Reading an antibody interface with an acetyltransferase

Target, an acetyltransferase from Actinomycetes: MADELSGIRILRRRLEEMDAVMLYRLLWMRSRVFNGEQHATDDDLDGRDLEPSSSLMWAQRDGLPIASLRLLDEDGTTVIGRLVTEPEYRGRGIAGALLRDVLDVTEGPLVLHAQAHLADWYARFGFIVDGPEFMEAGIPHVPMRMTR

Starting antibody Fv: VH: EVQLQESGPSLVKPSQTLSLTCSVTGDSVTDNLWSWIRKFPGNKLEYMGYIVYPGNTGYHPSLKSRISITRDTSKNQYYLQLNSVTTEDTATYYCARNILDYWGQGTSVTVSS VL: DIVLTQSPATLSVTPGDSVSLSCRASQSVSSLLHWYQQKSHESPRLLIKYASTLESGIPSRFSGSGSGTDFTLSINSVETEDFGMYFCQQNYLPPWTFGGGTKLEIK

Structure prediction before any mutation:
Amino acid sequence: MADELSGIRILRRRLEEMDAVMLYRLLWMRSRVFNGEQHATDDDLDGRDLEPSSSLMWAQRDGLPIASLRLLDEDGTTVIGRLVTEPEYRGRGIAGALLRDVLDVTEGPLVLHAQAHLADWYARFGFIVDGPEFMEAGIPHVPMRMTR
Amino acid sequence: EVQLQESGPSLVKPSQTLSLTCSVTGDSVTDNLWSWIRKFPGNKLEYMGYIVYPGNTGYHPSLKSRISITRDTSKNQYYLQLNSVTTEDTATYYCARNILDYWGQGTSVTVSS
Amino acid sequence: DIVLTQSPATLSVTPGDSVSLSCRASQSVSSLLHWYQQKSHESPRLLIKYASTLESGIPSRFSGSGSGTDFTLSINSVETEDFGMYFCQQNYLPPWTFGGGTKLEIK
Repeated sequence: MADELSGIRILRRRLEEMDAVMLYRLLWMRSRVFNGEQHATDDDLDGRDLEPSSSLMWAQRDGLPIASLRLLDEDGTTVIGRLVTEPEYRGRGIAGALLRDVLDVTEGPLVLHAQAHLADWYARFGFIVDGPEFMEAGIPHVPMRMTR
Repeated sequence: EVQLQESGPSLVKPSQTLSLTCSVTGDSVTDNLWSWIRKFPGNKLEYMGYIVYPGNTGYHPSLKSRISITRDTSKNQYYLQLNSVTTEDTATYYCARNILDYWGQGTSVTVSS
Repeated sequence: DIVLTQSPATLSVTPGDSVSLSCRASQSVSSLLHWYQQKSHESPRLLIKYASTLESGIPSRFSGSGSGTDFTLSINSVETEDFGMYFCQQNYLPPWTFGGGTKLEIK
């Protein structure tokens, strides 16, 4: 765990605070994973990255992003979405480190839509299924919530 | 390799507190989801509860008033405490990880006078 | 609470037979249904996760199917080492629950 996270920095920025090249790299990685690899049927760019509460949180190595997620606020509830990890960096605990950092730097309840086969992974962080299964972007999902 | 091992008393008197320890090697108790499960005579399994990363716990509603699951990260152990036991708490107790992909060996506990 | 009903309670077979074990949920659990085997004097062992995914190290004669409320564990050509108890378990909604088990025994 610690050795596999060596040399990794975690950062969080709102879009207007972000270097334009880094923003492009983050969105490119997100699109390659969701639309290119996972064949998600909806556009990755859904307009919500522009919301005033929106921020991206990401892990980087050698100045390049390797994993990221998006944070939105909905009436005091943190909405986590768009969690992606570059294929060659998977299985090293990086996505978990991002999620732990979200829990450490935010307050109040959190919600997300988990791909159904990942629900138990989110449960390891305290998320509990909060509604029926639904299809999103052609992939089965379940809503999950953590109250703290 | 992840390994879990339960330890604690094999005999507890009614009204006392049952205290069990799960020792974990090959993984950290600060990561993942760590569970206690018990098997009653007659091969009935009950999911008792869990502890996860921020220290949050979830308990079976029938046990909520008497169960506590805690951990000690320096020893890499997590614990079950079950208060006010009765003979109905006689069971084999297991610790397990995540979707129960690793189990301990189990420890038999008898609640008797 | 989500109740998991396993049937049959006991299944007597001869080695070489192919069998199916049923687990029915009282409400949908999506694909968050797992199967475990427990032999005498052993701890349970995960066989199938997420209804249909074979756990690493489990023989390919085991398979799982279903989603929602109706799930099946299949064993193609039962071997002598397969006799024992089989449990399904859901972790969709708390409290997380087990089925009552199916005993697979030699005829």

The site spans helical residues, including Arg100, Asp120 and Arg124, and loop residues, including Ile128, Val129 and Glu133. Numbering runs sequentially along each chain. Antibody residues are marked heavy-chain or light-chain; unmarked residues are the target's. Nothing here has been made or tested: all structures and outcomes are computed. The starting design is the first lead.

1. Problem: Light-chain Ser31 grazes Ala116, light-chain Leu32 rests on Ala119, and light-chain Leu93 on Val129. How do Ser31→Thr, Leu32→Ser and Leu93→Arg fare together? Solution: The mutant ranks far worse, with no reliable binding mode. Replacing both leucines with polar residues probably sacrifices hydrophobic packing.

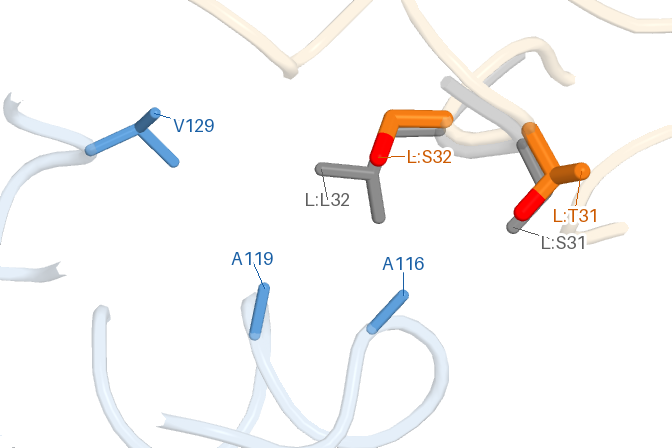
Light-chain Leu32→Ser and Ser31→Thr are overlaid on the lead's pose near Ala116, Ala119 and Val129, with old side chains gray, new ones orange and target residues blue. Here and below, any dashes link polar atoms that lie close in one sampled model; a bond that most other predictions lack is treated as absent in the text.

2. Problem: Heavy-chain Asn32 hydrogen-bonds to Arg124, light-chain Ser30 does likewise to Glu133, and light-chain Pro94 lies against Ile128. What follows from heavy-chain Asn32→Leu with light-chain Ser30→Gly and Pro94→Asn? Solution: The combination is predicted to be severely damaging, and its placement is uncertain. Neither leucine nor glycine can supply those side-chain hydrogen bonds, which may contribute.

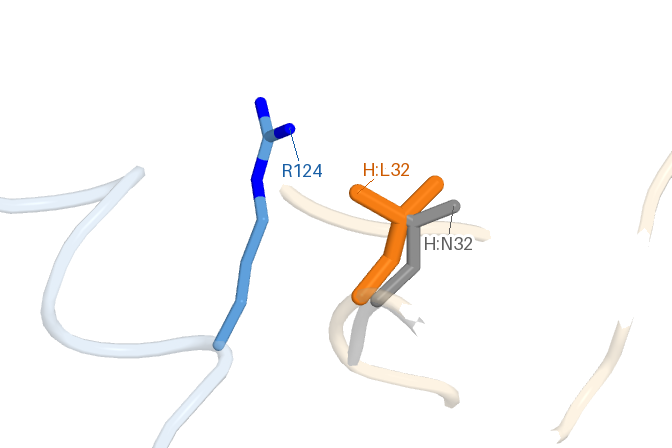
Heavy-chain Asn32→Leu is overlaid on the lead's pose beside Arg124.

3. Problem: Heavy-chain Pro54 contacts Met146, and light-chain Asn91 just brushes Asp120. Where do heavy-chain Pro54→Gln and light-chain Asn91→Ser leave the design? Solution: It comes out ahead in the prediction and becomes the current lead. Heavy-chain Gln54 packs against Leu103 and hydrogen-bonds to its backbone and to Arg148. Light-chain Ser91 and His34 gain hydrogen bonds to Asp120, while light-chain Tyr50 loses its own. Better polar pairing at either location could explain the gain.

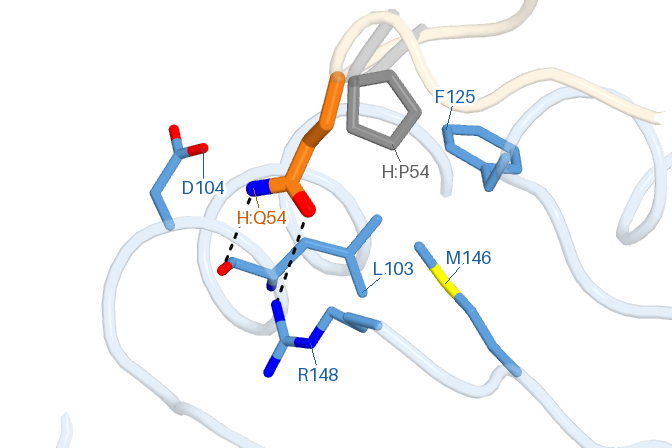
Heavy-chain Pro54→Gln is shown with Leu103, Met146 and Arg148.

4. Problem: Heavy-chain Asp31 forms a salt bridge with Arg100, heavy-chain Asn98 hydrogen-bonds to Arg124, and light-chain Leu32 covers Ala119. What happens with heavy-chain Asp31→Ser and Asn98→Gln plus light-chain Leu32→Phe? Solution: This mutant falls far behind in the prediction and finds no dependable fit. Lost charge pairing or crowding by the larger side chains could be responsible.

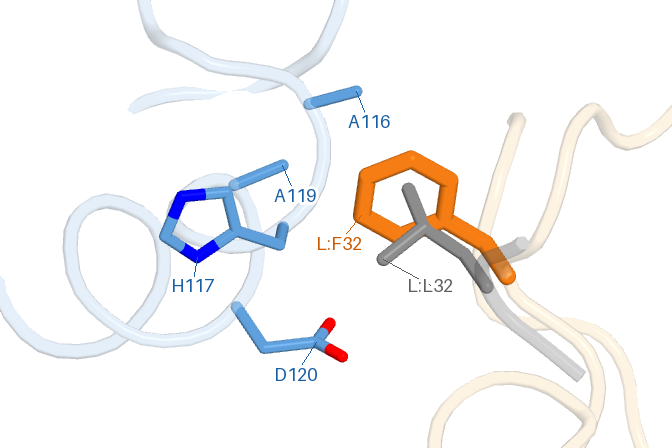
Light-chain Leu32→Phe is overlaid on the lead's pose near Ala116, Ala119 and Asp120.

5. Problem: Heavy-chain Asn32 hydrogen-bonds to Arg124, and light-chain Pro94 meets Ile128. How does heavy-chain Asn32→Gln with light-chain Pro94→Tyr compare? Solution: It ranks far worse, without a trustworthy docking arrangement. Glutamine keeps the amide but may overreach, and removing proline may loosen the light-chain loop.

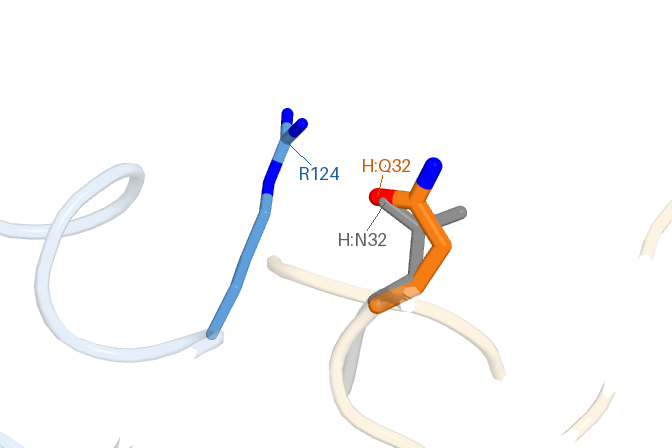
Heavy-chain Asn32→Gln is overlaid on the lead's pose next to Arg124.

6. Problem: Heavy-chain Asn32 bonds to Arg124, heavy-chain Val52 sits against Arg124 and Phe125, and light-chain Tyr50 against Asp120. What is the effect of heavy-chain Asn32→Gln and Val52→Met with light-chain Tyr50→Arg? Solution: The set is predicted to be very damaging and yields no credible complex. Every mutant replacing heavy-chain Asn32 has fared badly, suggesting that its short amide suits Arg124, although other mutations always accompany the change.

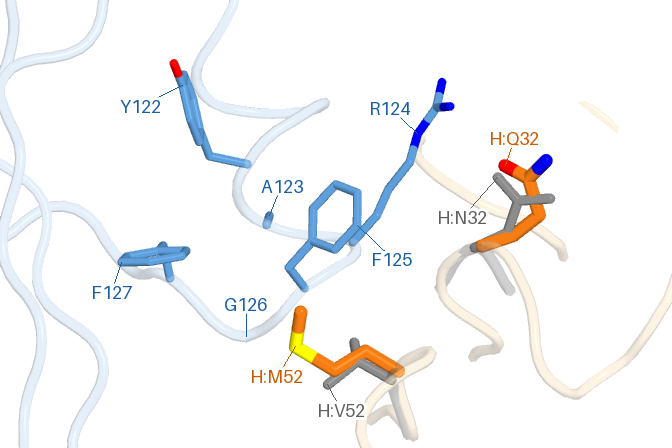
Heavy-chain Val52→Met and Asn32→Gln are overlaid on the lead's pose near Arg124, Phe125 and Gly126.

7. Problem: Heavy-chain Tyr53 touches Arg100, Leu103 and Phe125 and hydrogen-bonds to Asp104. Heavy-chain Gly58 has no stable contact, and light-chain Trp96 leans on Ala123. How do heavy-chain Tyr53→Val and Gly58→Tyr with light-chain Trp96→Arg perform? Solution: They are predicted to be advantageous and carry forward into the current lead. Heavy-chain Val53 packs against Arg124 and Phe125, with a backbone hydrogen bond to Arg124. Heavy-chain Tyr58 reaches Ile128 and hydrogen-bonds to the Gly126 backbone, while light-chain Arg96 forms a salt bridge with Asp120. Together these gains plausibly outweigh the hydrogen bonds lost by heavy-chain Gln54 and light-chain Tyr92.

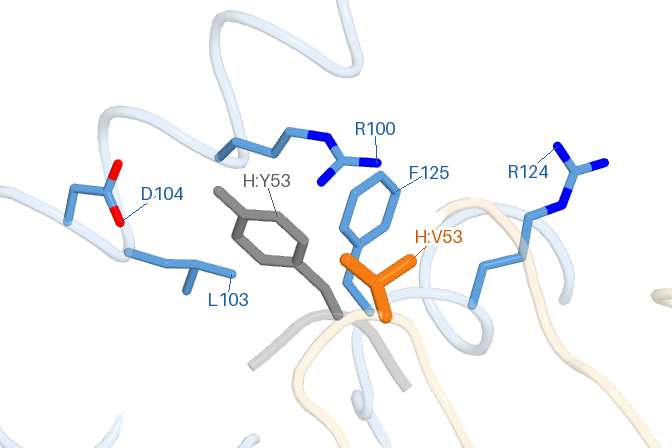
Heavy-chain Tyr53→Val is shown with Arg100, Leu103, Asp104, Arg124 and Phe125.

8. Problem: Heavy-chain Asp31 pairs with Arg100, and light-chain Leu93 contacts Val129. What comes of heavy-chain Asp31→Tyr and light-chain Leu93→Thr? Solution: The mutant ranks worse and docks differently. Heavy-chain Tyr31 now lies against Arg12, Arg13, Arg14 and Glu17, while light-chain Thr93 has no lasting contact. Giving up both the salt bridge and the hydrophobic contact may make the original site less favorable.

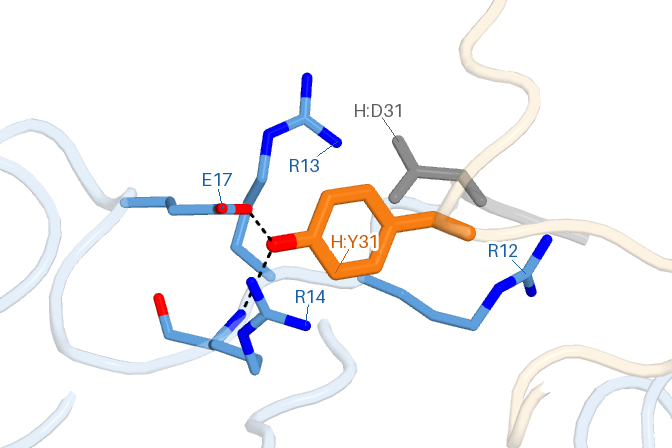
Heavy-chain Asp31→Tyr is shown near Arg12, Arg13, Arg14 and Glu17, with the lead overlaid on the mutant's pose.

9. Problem: Heavy-chain Gln54 rests on Leu103, and heavy-chain Asn98 hydrogen-bonds to Arg124. How does the design respond to Gln54→Phe and Asn98→Trp? Solution: The pair is predicted to be tolerated, ranking about level, so the current lead stays. Heavy-chain Phe54 spreads over Leu99, Arg100, Leu103, Phe125 and Met146. Heavy-chain Trp98 packs against Asp120 and Arg124 and hydrogen-bonds to the Asp120 backbone. Heavy-chain Asp31 loses its salt bridge, perhaps offsetting the added packing.

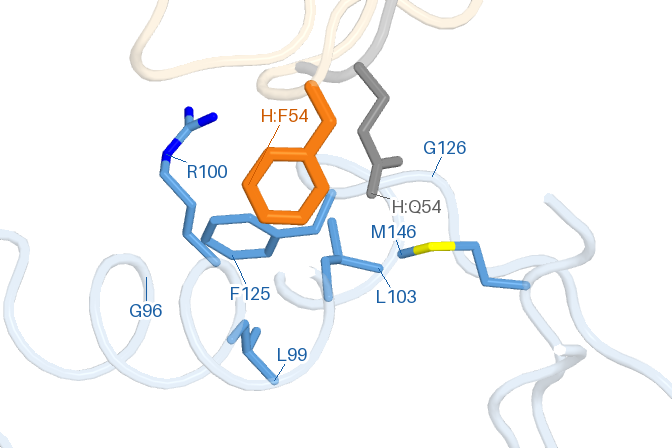
Heavy-chain Gln54→Phe is shown with Leu99, Arg100, Leu103, Phe125 and Met146.

10. Problem: Heavy-chain Ile99 abuts Asp120, while light-chain Ser30 and Ser91 hydrogen-bond to Glu133 and Asp120, respectively. What do heavy-chain Ile99→Tyr and light-chain Ser30→Asn and Ser91→His do? Solution: The prediction puts this mutant far behind, with its position unresolved. Adding two rings may overcrowd the polar network around Asp120.

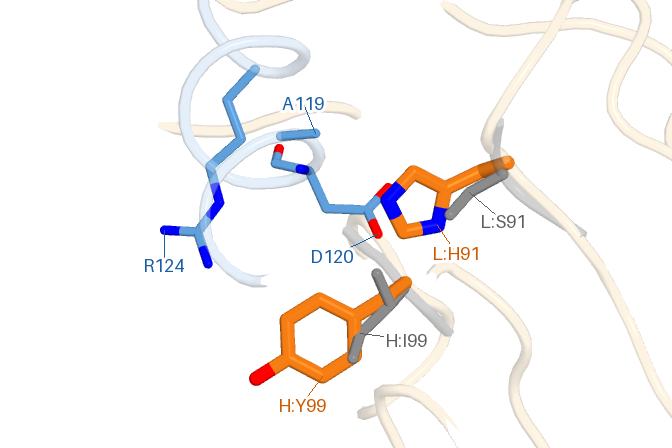
Heavy-chain Ile99→Tyr and light-chain Ser91→His are overlaid on the lead's pose near Ala119, Asp120 and Arg124.

11. Problem: Heavy-chain Val52 nestles against Arg124, Phe125 and Gly126; light-chain Ser28 has no consistent target contact. Where does heavy-chain Val52→Leu with light-chain Ser28→Gly rank? Solution: It ranks worse. Heavy-chain Leu52 touches only Arg124, and light-chain Gly28 stays uninvolved. Leucine's shape may fit poorly, or glycine may make its loop too flexible.

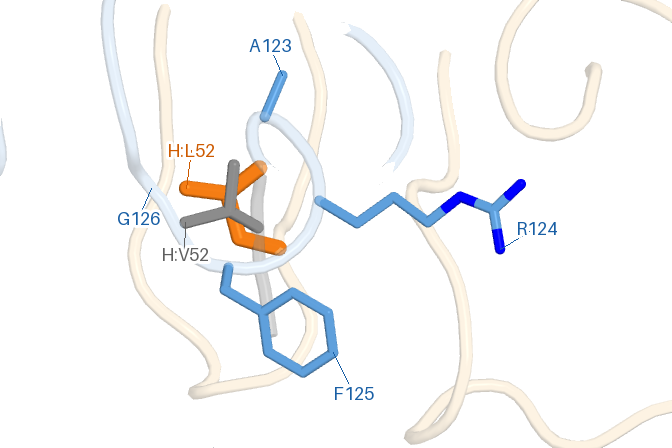
Heavy-chain Val52→Leu is shown with Arg124, Phe125 and Gly126.

12. Problem: Heavy-chain Val52 contacts Arg124 through Gly126, while light-chain Tyr92 lies on Val129 and hydrogen-bonds to the Gly131 backbone. What about heavy-chain Val52→Ile with light-chain Tyr92→Val? Solution: The ranking is essentially unchanged, and the current lead is kept. Light-chain Val92 retains only the Val129 contact, and light-chain Ser31 takes over hydrogen bonding to Glu133 from light-chain Ser30. Heavy-chain Ile52, like leucine, touches only Arg124, so those contacts cannot explain the differing outcomes. Isoleucine's valine-like branching may help.

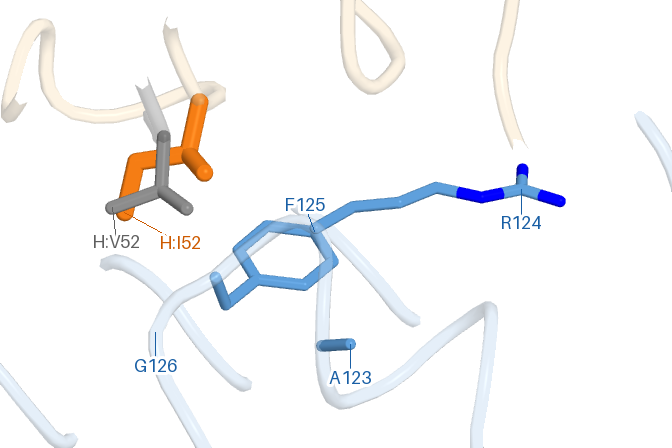
Heavy-chain Val52→Ile is shown with Arg124, Phe125 and Gly126.

13. Problem: Light-chain Ser30 hydrogen-bonds to Glu133, and light-chain Leu32 covers Ala119. What results from Ser30→Gly and Leu32→Val? Solution: The mutant comes out behind in the prediction. Light-chain Gly30 only skims Glu133, and light-chain Val32 scarcely reaches Ala116, Ala119 and Asp120. New hydrogen bonds from light-chain Tyr50 and Tyr92 to the target backbone apparently cannot compensate for the looser fit.

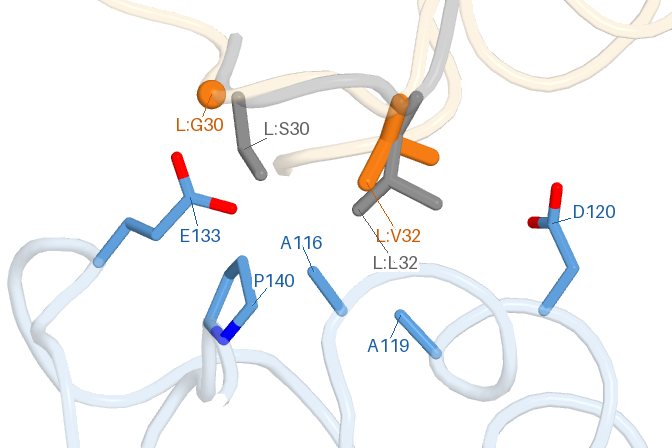
Light-chain Leu32→Val and Ser30→Gly are shown with Ala116, Ala119, Asp120 and Glu133.

14. Problem: Heavy-chain Asn98 hydrogen-bonds to Arg124, and light-chain Leu32 meets Ala119. How do heavy-chain Asn98→Leu and light-chain Leu32→Ile fare? Solution: They are predicted to be strongly damaging, and the antibody shifts. Heavy-chain Leu98 lands on Asp104, and light-chain Ile32 has no firm contact. Heavy-chain Asn32 and light-chain Ser91 lose their hydrogen bonds to Arg124 and Asp120. Unlike asparagine or tryptophan, leucine offers no side-chain hydrogen bond, which may matter, though isoleucine could share the blame.

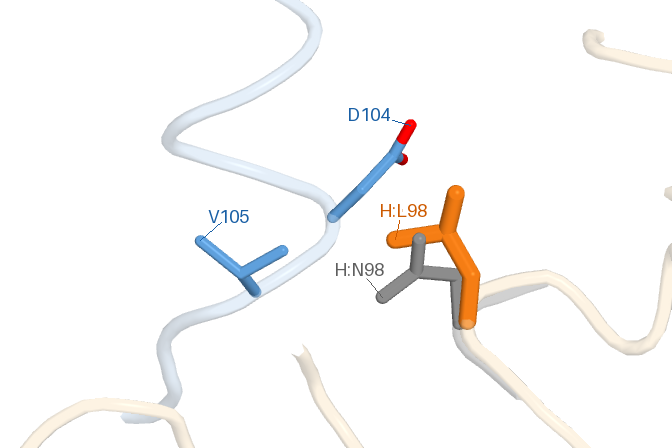
Heavy-chain Asn98→Leu is shown near Asp104 and Val105, with the lead overlaid on the mutant's pose.

The best design overall is mutant 7, which ranks far better than the start and has a confidently predicted interface. It carries heavy-chain Tyr53→Val, Pro54→Gln and Gly58→Tyr, and light-chain Asn91→Ser and Trp96→Arg.

Final sequence: VH: EVQLQESGPSLVKPSQTLSLTCSVTGDSVTDNLWSWIRKFPGNKLEYMGYIVVQGNTYYHPSLKSRISITRDTSKNQYYLQLNSVTTEDTATYYCARNILDYWGQGTSVTVSS VL: DIVLTQSPATLSVTPGDSVSLSCRASQSVSSLLHWYQQKSHESPRLLIKYASTLESGIPSRFSGSGSGTDFTLSINSVETEDFGMYFCQQSYLPPRTFGGGTKLEIK

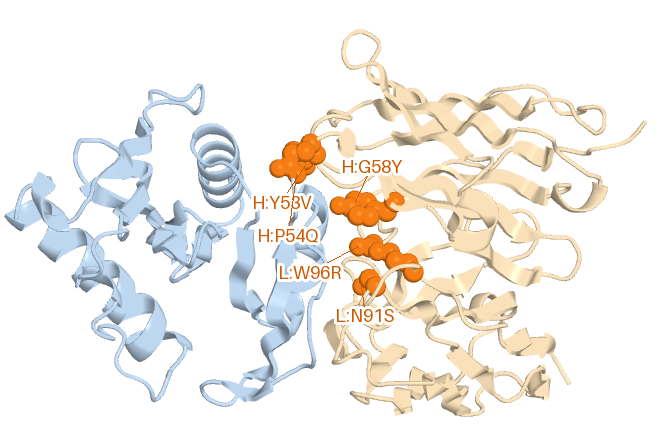
The final complex shows the target in pale blue and the antibody in pale orange, with side chains that differ from the start as orange spheres.

What does this target want? No mutation is tested alone, so individual roles are inferred. The predictions favor polar partners around Asp120 and Arg124: light-chain His34, Ser91 and positively charged Arg96 for the former, and the short amides of heavy-chain Asn32 and Asn98 for the latter. At the edges, acidic heavy-chain Asp31 pairs with Arg100, and the light-chain Ser30 hydroxyl with Glu133.

For packing, they favor compact, branched side chains at heavy-chain 52 and 53, an aromatic reaching Ile128 from heavy-chain 58, and light-chain Leu32, Leu93 and Pro94 against Ala119, Val129 and Ile128. Heavy-chain 54 and 98 can accommodate aromatics together, without a gain. The predictions argue against replacing heavy-chain Asn32 or those light-chain packing residues, putting leucine at heavy-chain 98, or adding rings at both heavy-chain 99 and light-chain 91.